# A nanobody against a Pelosinus fermentans glycosyl transferase

The starting design is a 114-residue nanobody that sits against helices and neighbouring loops of a family 2 glycosyl transferase from Pelosinus fermentans, using all three CDR loops and part of its framework.

Target sequence: MRISVCMATYNGERYINVQLNSILKQIGIYDEVIILDDCSTDKTIECINFFNDKRIKIIKNEFNFGPIKAIEKALQYATGDIIILSDQDDEWKDNKVNTIVQVFERNNIDVIQHDAMIVDGKGNIIHESWAQIIKFGSGITKNFVKNTYVGCCMAFKKEVLVKVLPIPPGVQMHDQWIGIVAELHGFRVKFIQDNLINYVRHGSNASPMVRRSMSQALYGRIKFIRAVTTHYFCRVF

Starting design: QVQLVESGGGLVQAEGSLRLSCLVSGDIDRGSPMGWYRQAPGKQREFVARIFDGDNTGYADSVRGRFTISKDNSKKTLYLQMGSLQPEDTAVYYCRLVGSGSYWGQGTQVTVSS

Folding the sequences together gives this model.
Amino acid sequence: MRISVCMATYNGERYINVQLNSILKQIGIYDEVIILDDCSTDKTIECINFFNDKRIKIIKNEFNFGPIKAIEKALQYATGDIIILSDQDDEWKDNKVNTIVQVFERNNIDVIQHDAMIVDGKGNIIHESWAQIIKFGSGITKNFVKNTYVGCCMAFKKEVLVKVLPIPPGVQMHDQWIGIVAELHGFRVKFIQDNLINYVRHGSNASPMVRRSMSQALYGRIKFIRAVTTHYFCRVF
Amino acid sequence: QVQLVESGGGLVQAEGSLRLSCLVSGDIDRGSPMGWYRQAPGKQREFVARIFDGDNTGYADSVRGRFTISKDNSKKTLYLQMGSLQPEDTAVYYCRLVGSGSYWGQGTQVTVSS
């Protein structure tokens, strides 16, 4: 099975080298890393180009459109059988790709989410298991009420991609959208206990752990329901 | 600040070998890759090789199998072992480091005579 790694980048010069190295040493010569650079103004692009690796494909936005639109655009270029989402600022453990491929090959599964270790910028462990903090698990109602899909821990077959794109403008979390819409279409989701990345917490992360107010949470849920309803009618189902 | 100083260039006969060194000084970001570029007279500077973490290497097609990049972290030194040298390898060779900054060395001349 051929792999497409999809990544959005923005002003990640301090992080991108470690992340890309951890990806490139695990994928094959026919695999691809699709990077959508969301108009970086630092050394991010220079760092990526220095790899001089033919598997890397860079697409540059003229403006910063934000992480959801950037990752959506990266996904539109994906040609692999397996899609792996990646942030610019983590570090993949050496067994990640092999573990993901084995799960897809040995099981009738369409979407995988794995666990992560939370570390600081110096590599010190903050939390040994992200899954234990937010209680990872599938379920449409569960993830609508309190999302546990985490993009940097997700991989899925290309057939899932066909059903989840485009991501509607009202969606605030692309990982929640992909996970729930995949379940709605009858795709098989598996949360595995394998801890496959170091999630590096450095204060500049795009996905902060910030509790929303009750009104913000309600408004976000209404927008999500509207997005699902529109998706269903536009997709003839 | 980061400084890069190349050495080991010189004149060598075709099919000969040469080893370039690049001494690194200053504080560098963890995981910053290092590499070599070269510039022949009248041509643009081109990629030769780069290295991550001692065992993740990449090479230009024109040098693959002939050149070997390596790094000695204890000596803070990057190496380029050049074998089977041809006149087309004649260039100024530059050491490079990219991370939060973009650094080049001053260059060292390699001349391969036929």

Numbering is sequential along each chain and follows no antibody scheme. Binder residues P33, Y37, R50, R96 and V98 surround target F50, while binder R96 and D61 form salt bridges with target E46 and K54, respectively.

All structures, and the effects inferred from them, are computed rather than measured. Each mutant carries substitutions in the binder and is compared with the reference, the best design up to that point.

## CDR3 and CDR2 along the helices

V98K puts lysine in place of a valine that rests against target E46, C47 and F50 and makes a backbone hydrogen bond to target N17. True or false: mutant and reference are predicted to bind about equally?

Result: False; predicted binding is far worse, so valine stays. The mutant has no reliable pose. A long, charged side chain probably fits poorly against the nonpolar cysteine and phenylalanine.

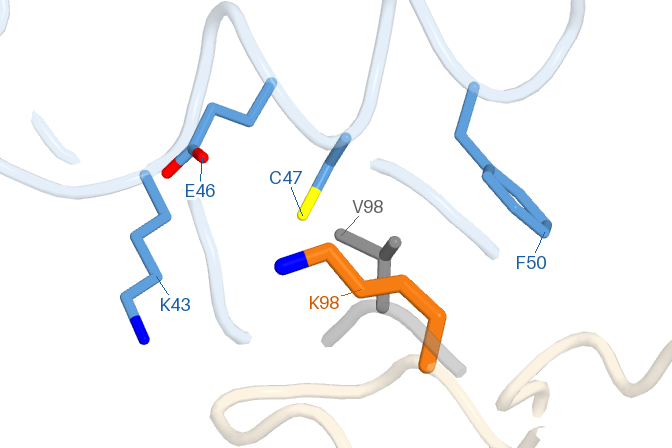
V98K beside target K43, E46, C47 and F50, with the old side chain gray, the new one orange and target residues blue. In every panel, a dashed line is a polar contact in that particular model; a bond that most other predictions lack is treated as absent in the text.

V98E gives the same valine's place, against target E46, C47 and F50, to glutamate. For predicted binding, is this an upgrade or a downgrade?

Result: A large downgrade, again without a dependable pose, and the reference stands. Since both charges fail, the site appears to need a nonpolar side chain.

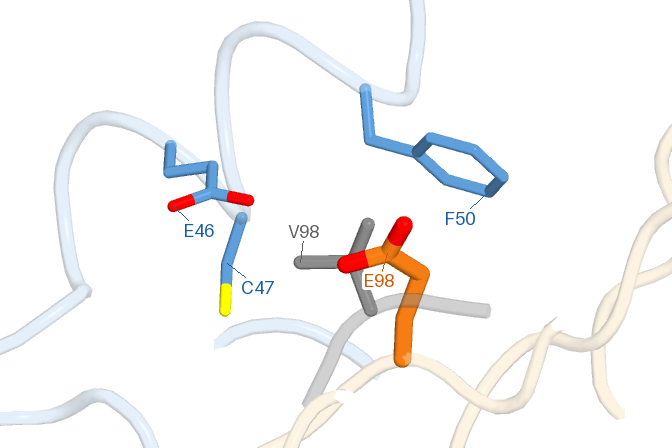
V98E with target E46, C47 and F50.

N56S and G99S come together. Binder N56 hydrogen-bonds to target N21, and binder G99 grazes target E13, N17, K43 and C47. With only these differences, would predicted binding remain the same?

Result: No, it increases, and both substitutions enter the reference. The serines keep their predecessors' contacts, and binder S100 now leans on target E13. Replacing glycine may steady CDR3, but neither substitution can be credited alone.

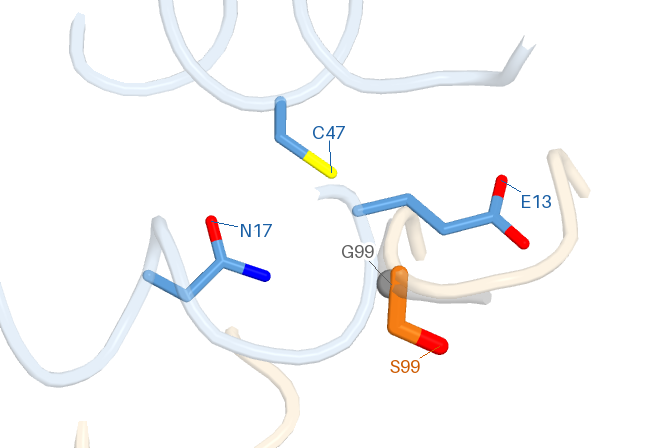
G99S with target E13, N17 and C47.

## CDR1 and the neighbouring CDR3 loop

M34L replaces a methionine in marginal contact with target F50. The claim is that modelled binding stays about equal. True or false?

Result: False; the mutant is predicted to bind better and becomes the reference. Leucine's contact with target F50 is just as marginal, so the contacts do not explain the gain.

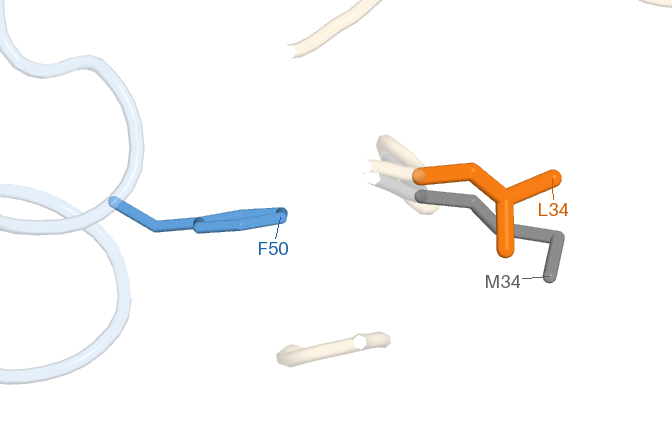
M34L near target F50.

S100P puts proline where serine lies against target E13. Is the mutant expected to be an upgrade or a downgrade?

Result: A large predicted downgrade, so serine stays. Proline makes no lasting target contact, and binder V98 loses its backbone hydrogen bond to target N17. The rigid ring may bend CDR3 out of shape.

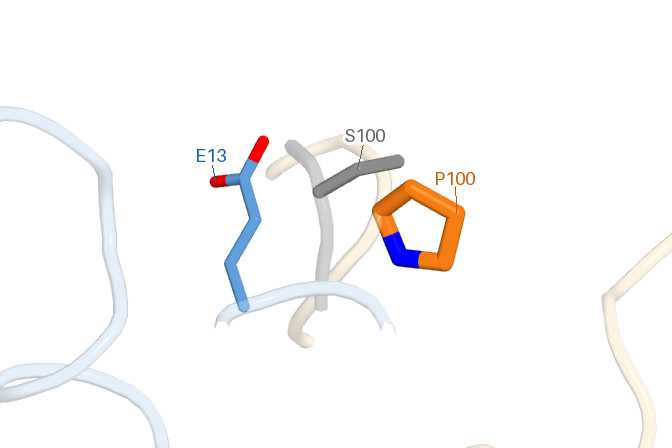
S100P with target E13.

P33L exchanges a proline touching target N17 and F50 for leucine. If nothing else differed, would computed binding remain the same?

Result: No, it increases, and P33L is carried forward. Leucine contacts target F50 and F51, binder G31 gains a backbone hydrogen bond to target N17, and binder F47 reaches target F50. Leucine likely covers the aromatic pair better, and removing proline may let the loop adjust.

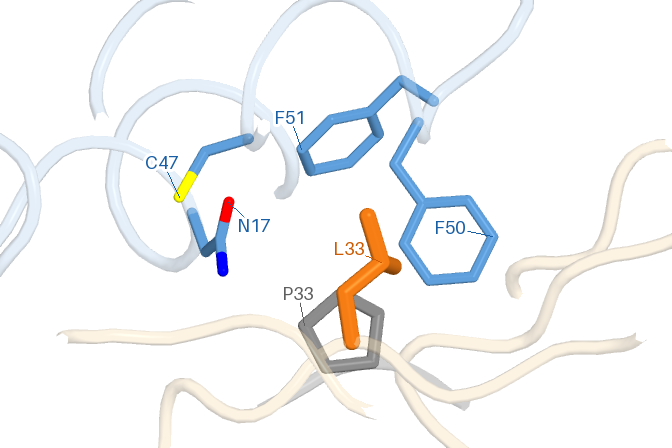
P33L with target N17, C47, F50 and F51.

L34A trims the leucine that skims target F50 to alanine. True or false: predicted binding about matches the reference?

Result: True, and leucine is retained. Alanine also skims target F50. Binder R96 gains packing against target E46, while binder R30 loses a salt bridge to target E91; these shifts may offset each other.

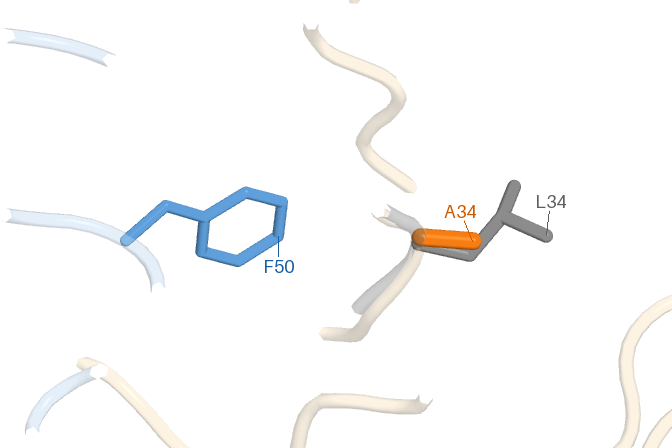
L34A near target F50.

## The end of CDR2

Y59I swaps a tyrosine that brushes target N52 for isoleucine. In modelled binding, is that an upgrade or a downgrade?

Result: Neither; it is a sideways move, and the reference stands. Isoleucine has no consistent target contact, suggesting that the tyrosine's light touch contributes little.

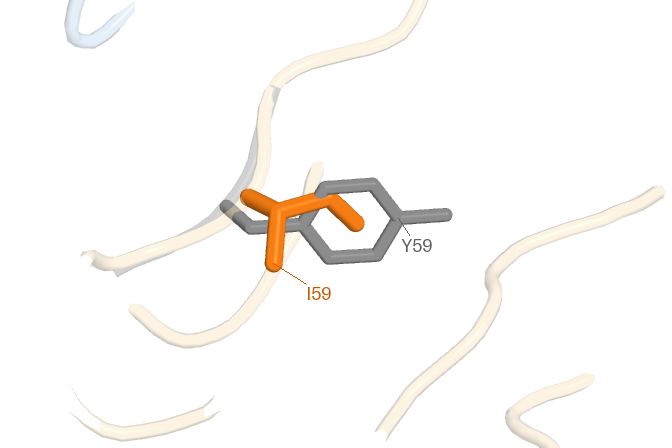
Y59I, with no target residue close enough to be drawn.

## The middle of CDR3

S100T adds a methyl group to the serine resting on target E13. With this difference alone, would predicted binding remain the same?

Result: Yes, about the same, so serine stays. Threonine touches both target E13 and R14. Either small hydroxyl side chain seems to suit this charged patch, and the added contact brings no evident benefit.

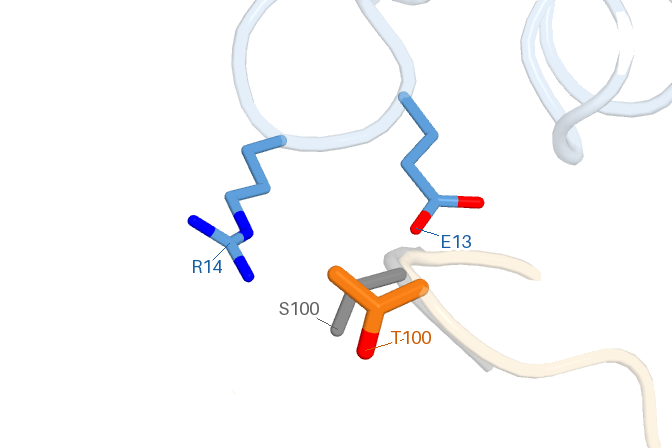
S100T with target E13 and R14.

V98L lengthens the side chain lying against target E46, C47 and F50. Is it true that mutant and reference are expected to bind about equally?

Result: True, and valine is kept. Leucine preserves those contacts and the backbone bond to target N17. Binder L33 now touches target N17 and binder S100 gains a backbone hydrogen bond to target K43, but binder S102 loses its bond to target E46. The site apparently tolerates extra bulk that is nonpolar.

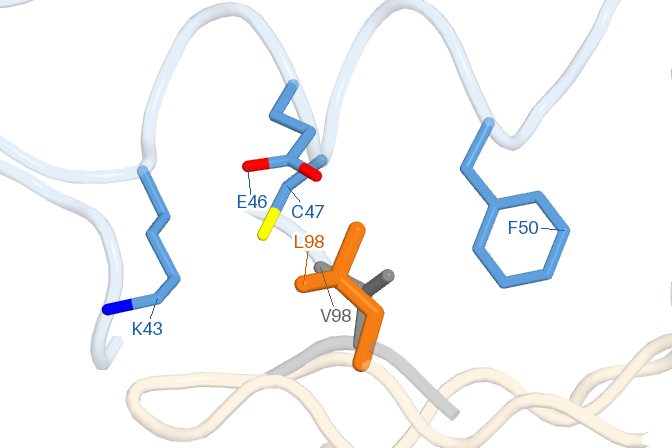
V98L with target K43, E46, C47 and F50.

## Around the target's paired phenylalanines

R50S shortens a CDR2 arginine that lies across target F50 and F51 and hydrogen-bonds to the latter's backbone. Is the prediction an upgrade or a downgrade?

Result: A downgrade, so arginine stays. Serine hydrogen-bonds to the backbone of both phenylalanines but packs only against target F50. Binder D55 gains a hydrogen bond to target N21, plus packing and a salt bridge with target K25. These additions apparently cannot replace the cover that the long arginine gives target F51.

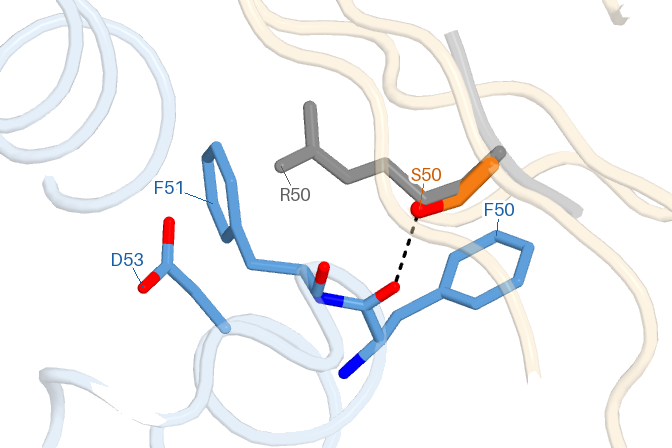
R50S with target F50, F51 and D53.

G35D introduces aspartate at a CDR1 glycine that only just reaches target F50. Would computed binding be unchanged?

Result: No, it falls sharply, and glycine stays. No trustworthy pose emerges. There is probably little room here, and burying a carboxylate beside an aromatic ring is generally costly.

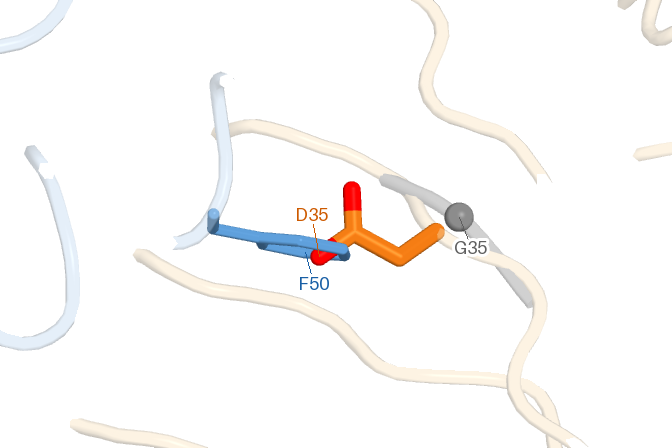
G35D laid onto the reference's pose, with target F50.

## CDR3 and the target's charged residues

S102R replaces a serine that touches target K43 and hydrogen-bonds to target E46. True or false: the mutant is predicted to bind about as well as the reference?

Result: False; it is predicted to bind far worse and is dropped. Arginine lies against target E46 and forms a salt bridge with it, but loses the contact with target K43, and binder V98 no longer packs against target E46. Its bulk may disturb the loop, and the nearby lysine may repel it.

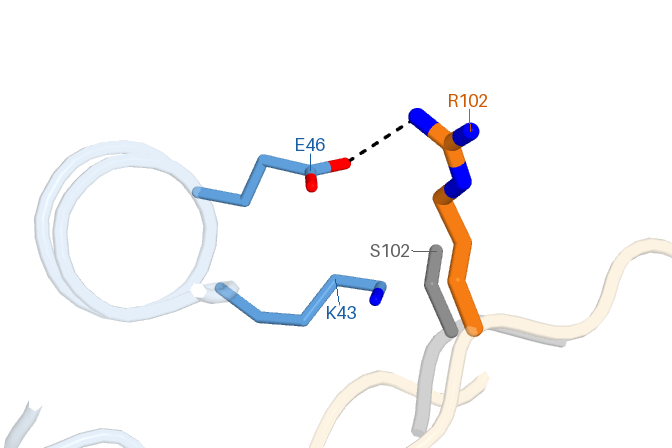
S102R with target K43 and E46.

S100G removes the side chain from the residue that meets target E13. For expected binding, is this an upgrade or a downgrade?

Result: A downgrade, and the reference stands. Glycine scarcely reaches target E13, and binder V98 loses its packing against target E46. A looser loop with less contact surface is a plausible cause.

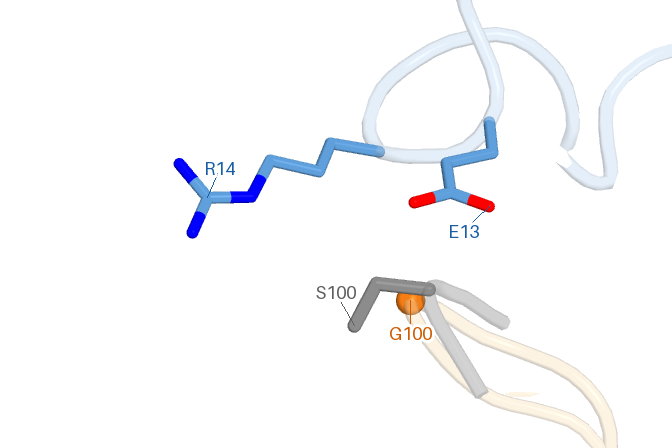
S100G with target E13 and R14.

S102T adds a methyl branch to the serine contacting target K43 and E46. If that were the only difference, would modelled binding hold steady?

Result: No, it decreases, so serine stays. Threonine keeps the hydrogen bond to target E46 but loses target K43, and binder V98 again slips off target E46. Together with the arginine result, this suggests that space here is tight.

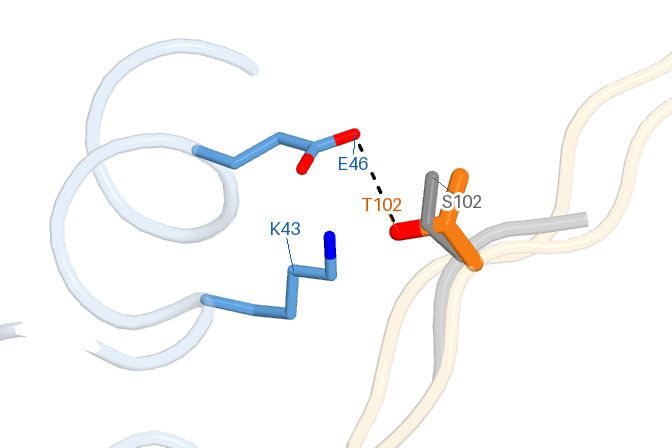
S102T with target K43 and E46.

## CDR1 against the aromatic patch

L33V shortens the leucine covering target F50 and F51. The claim is that predicted binding stays about equal. True or false?

Result: False; predicted binding is far worse, and leucine stays. Valine touches both rings and also target N17, so the contacts alone do not explain the drop. Proline also trails leucine here, which suggests that reach or shape matters.

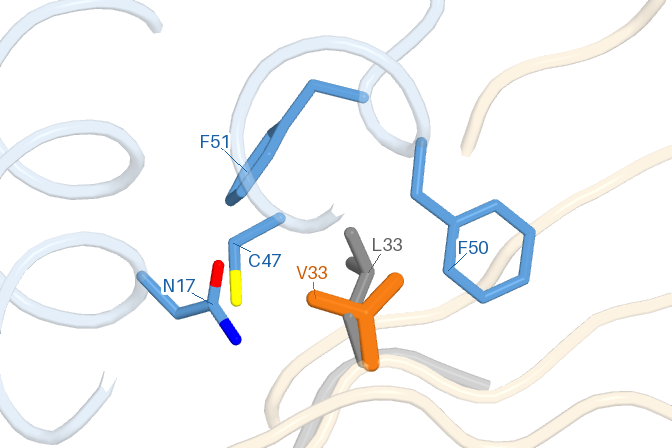
L33V with target N17, C47, F50 and F51.

## The interface as a whole

The best design combines P33L, M34L, N56S and G99S. It is predicted to bind far better than the start, with a confidently modelled interface.

Final design: QVQLVESGGGLVQAEGSLRLSCLVSGDIDRGSLLGWYRQAPGKQREFVARIFDGDSTGYADSVRGRFTISKDNSKKTLYLQMGSLQPEDTAVYYCRLVSSGSYWGQGTQVTVSS

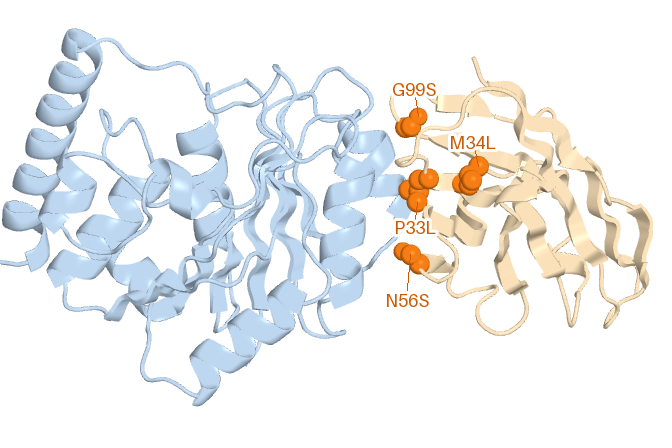
The final complex, with the target pale blue, the binder pale orange and side chains that differ from the start as orange spheres.

What does this target want from a binder? The predictions favor close cover of target F50 and F51, with leucine at binder position 33, arginine at 50 and valine or leucine at 98. Binder Y37, F47 and R96 complete the enclosure of target F50, though no mutant tests them.

Around that core, they favor small polar binder residues: serine or threonine at 100 facing target E13, serine at 102 facing target K43 and E46, and the serines at 56 and 99, tested only as a pair. In the model, binder G31 and V98 make backbone hydrogen bonds to target N17, while binder R30, D61 and R96 form salt bridges with target E91, K54 and E46, respectively. Binder position 34 does about equally well with leucine or alanine, and 59 with tyrosine or isoleucine.

The predictions argue against charge at binder position 98, aspartate at 35, valine at 33, serine at 50, proline or glycine at 100, and added bulk at 102. A new salt bridge or hydrogen bond does not ensure better predicted binding when nearby packing is lost.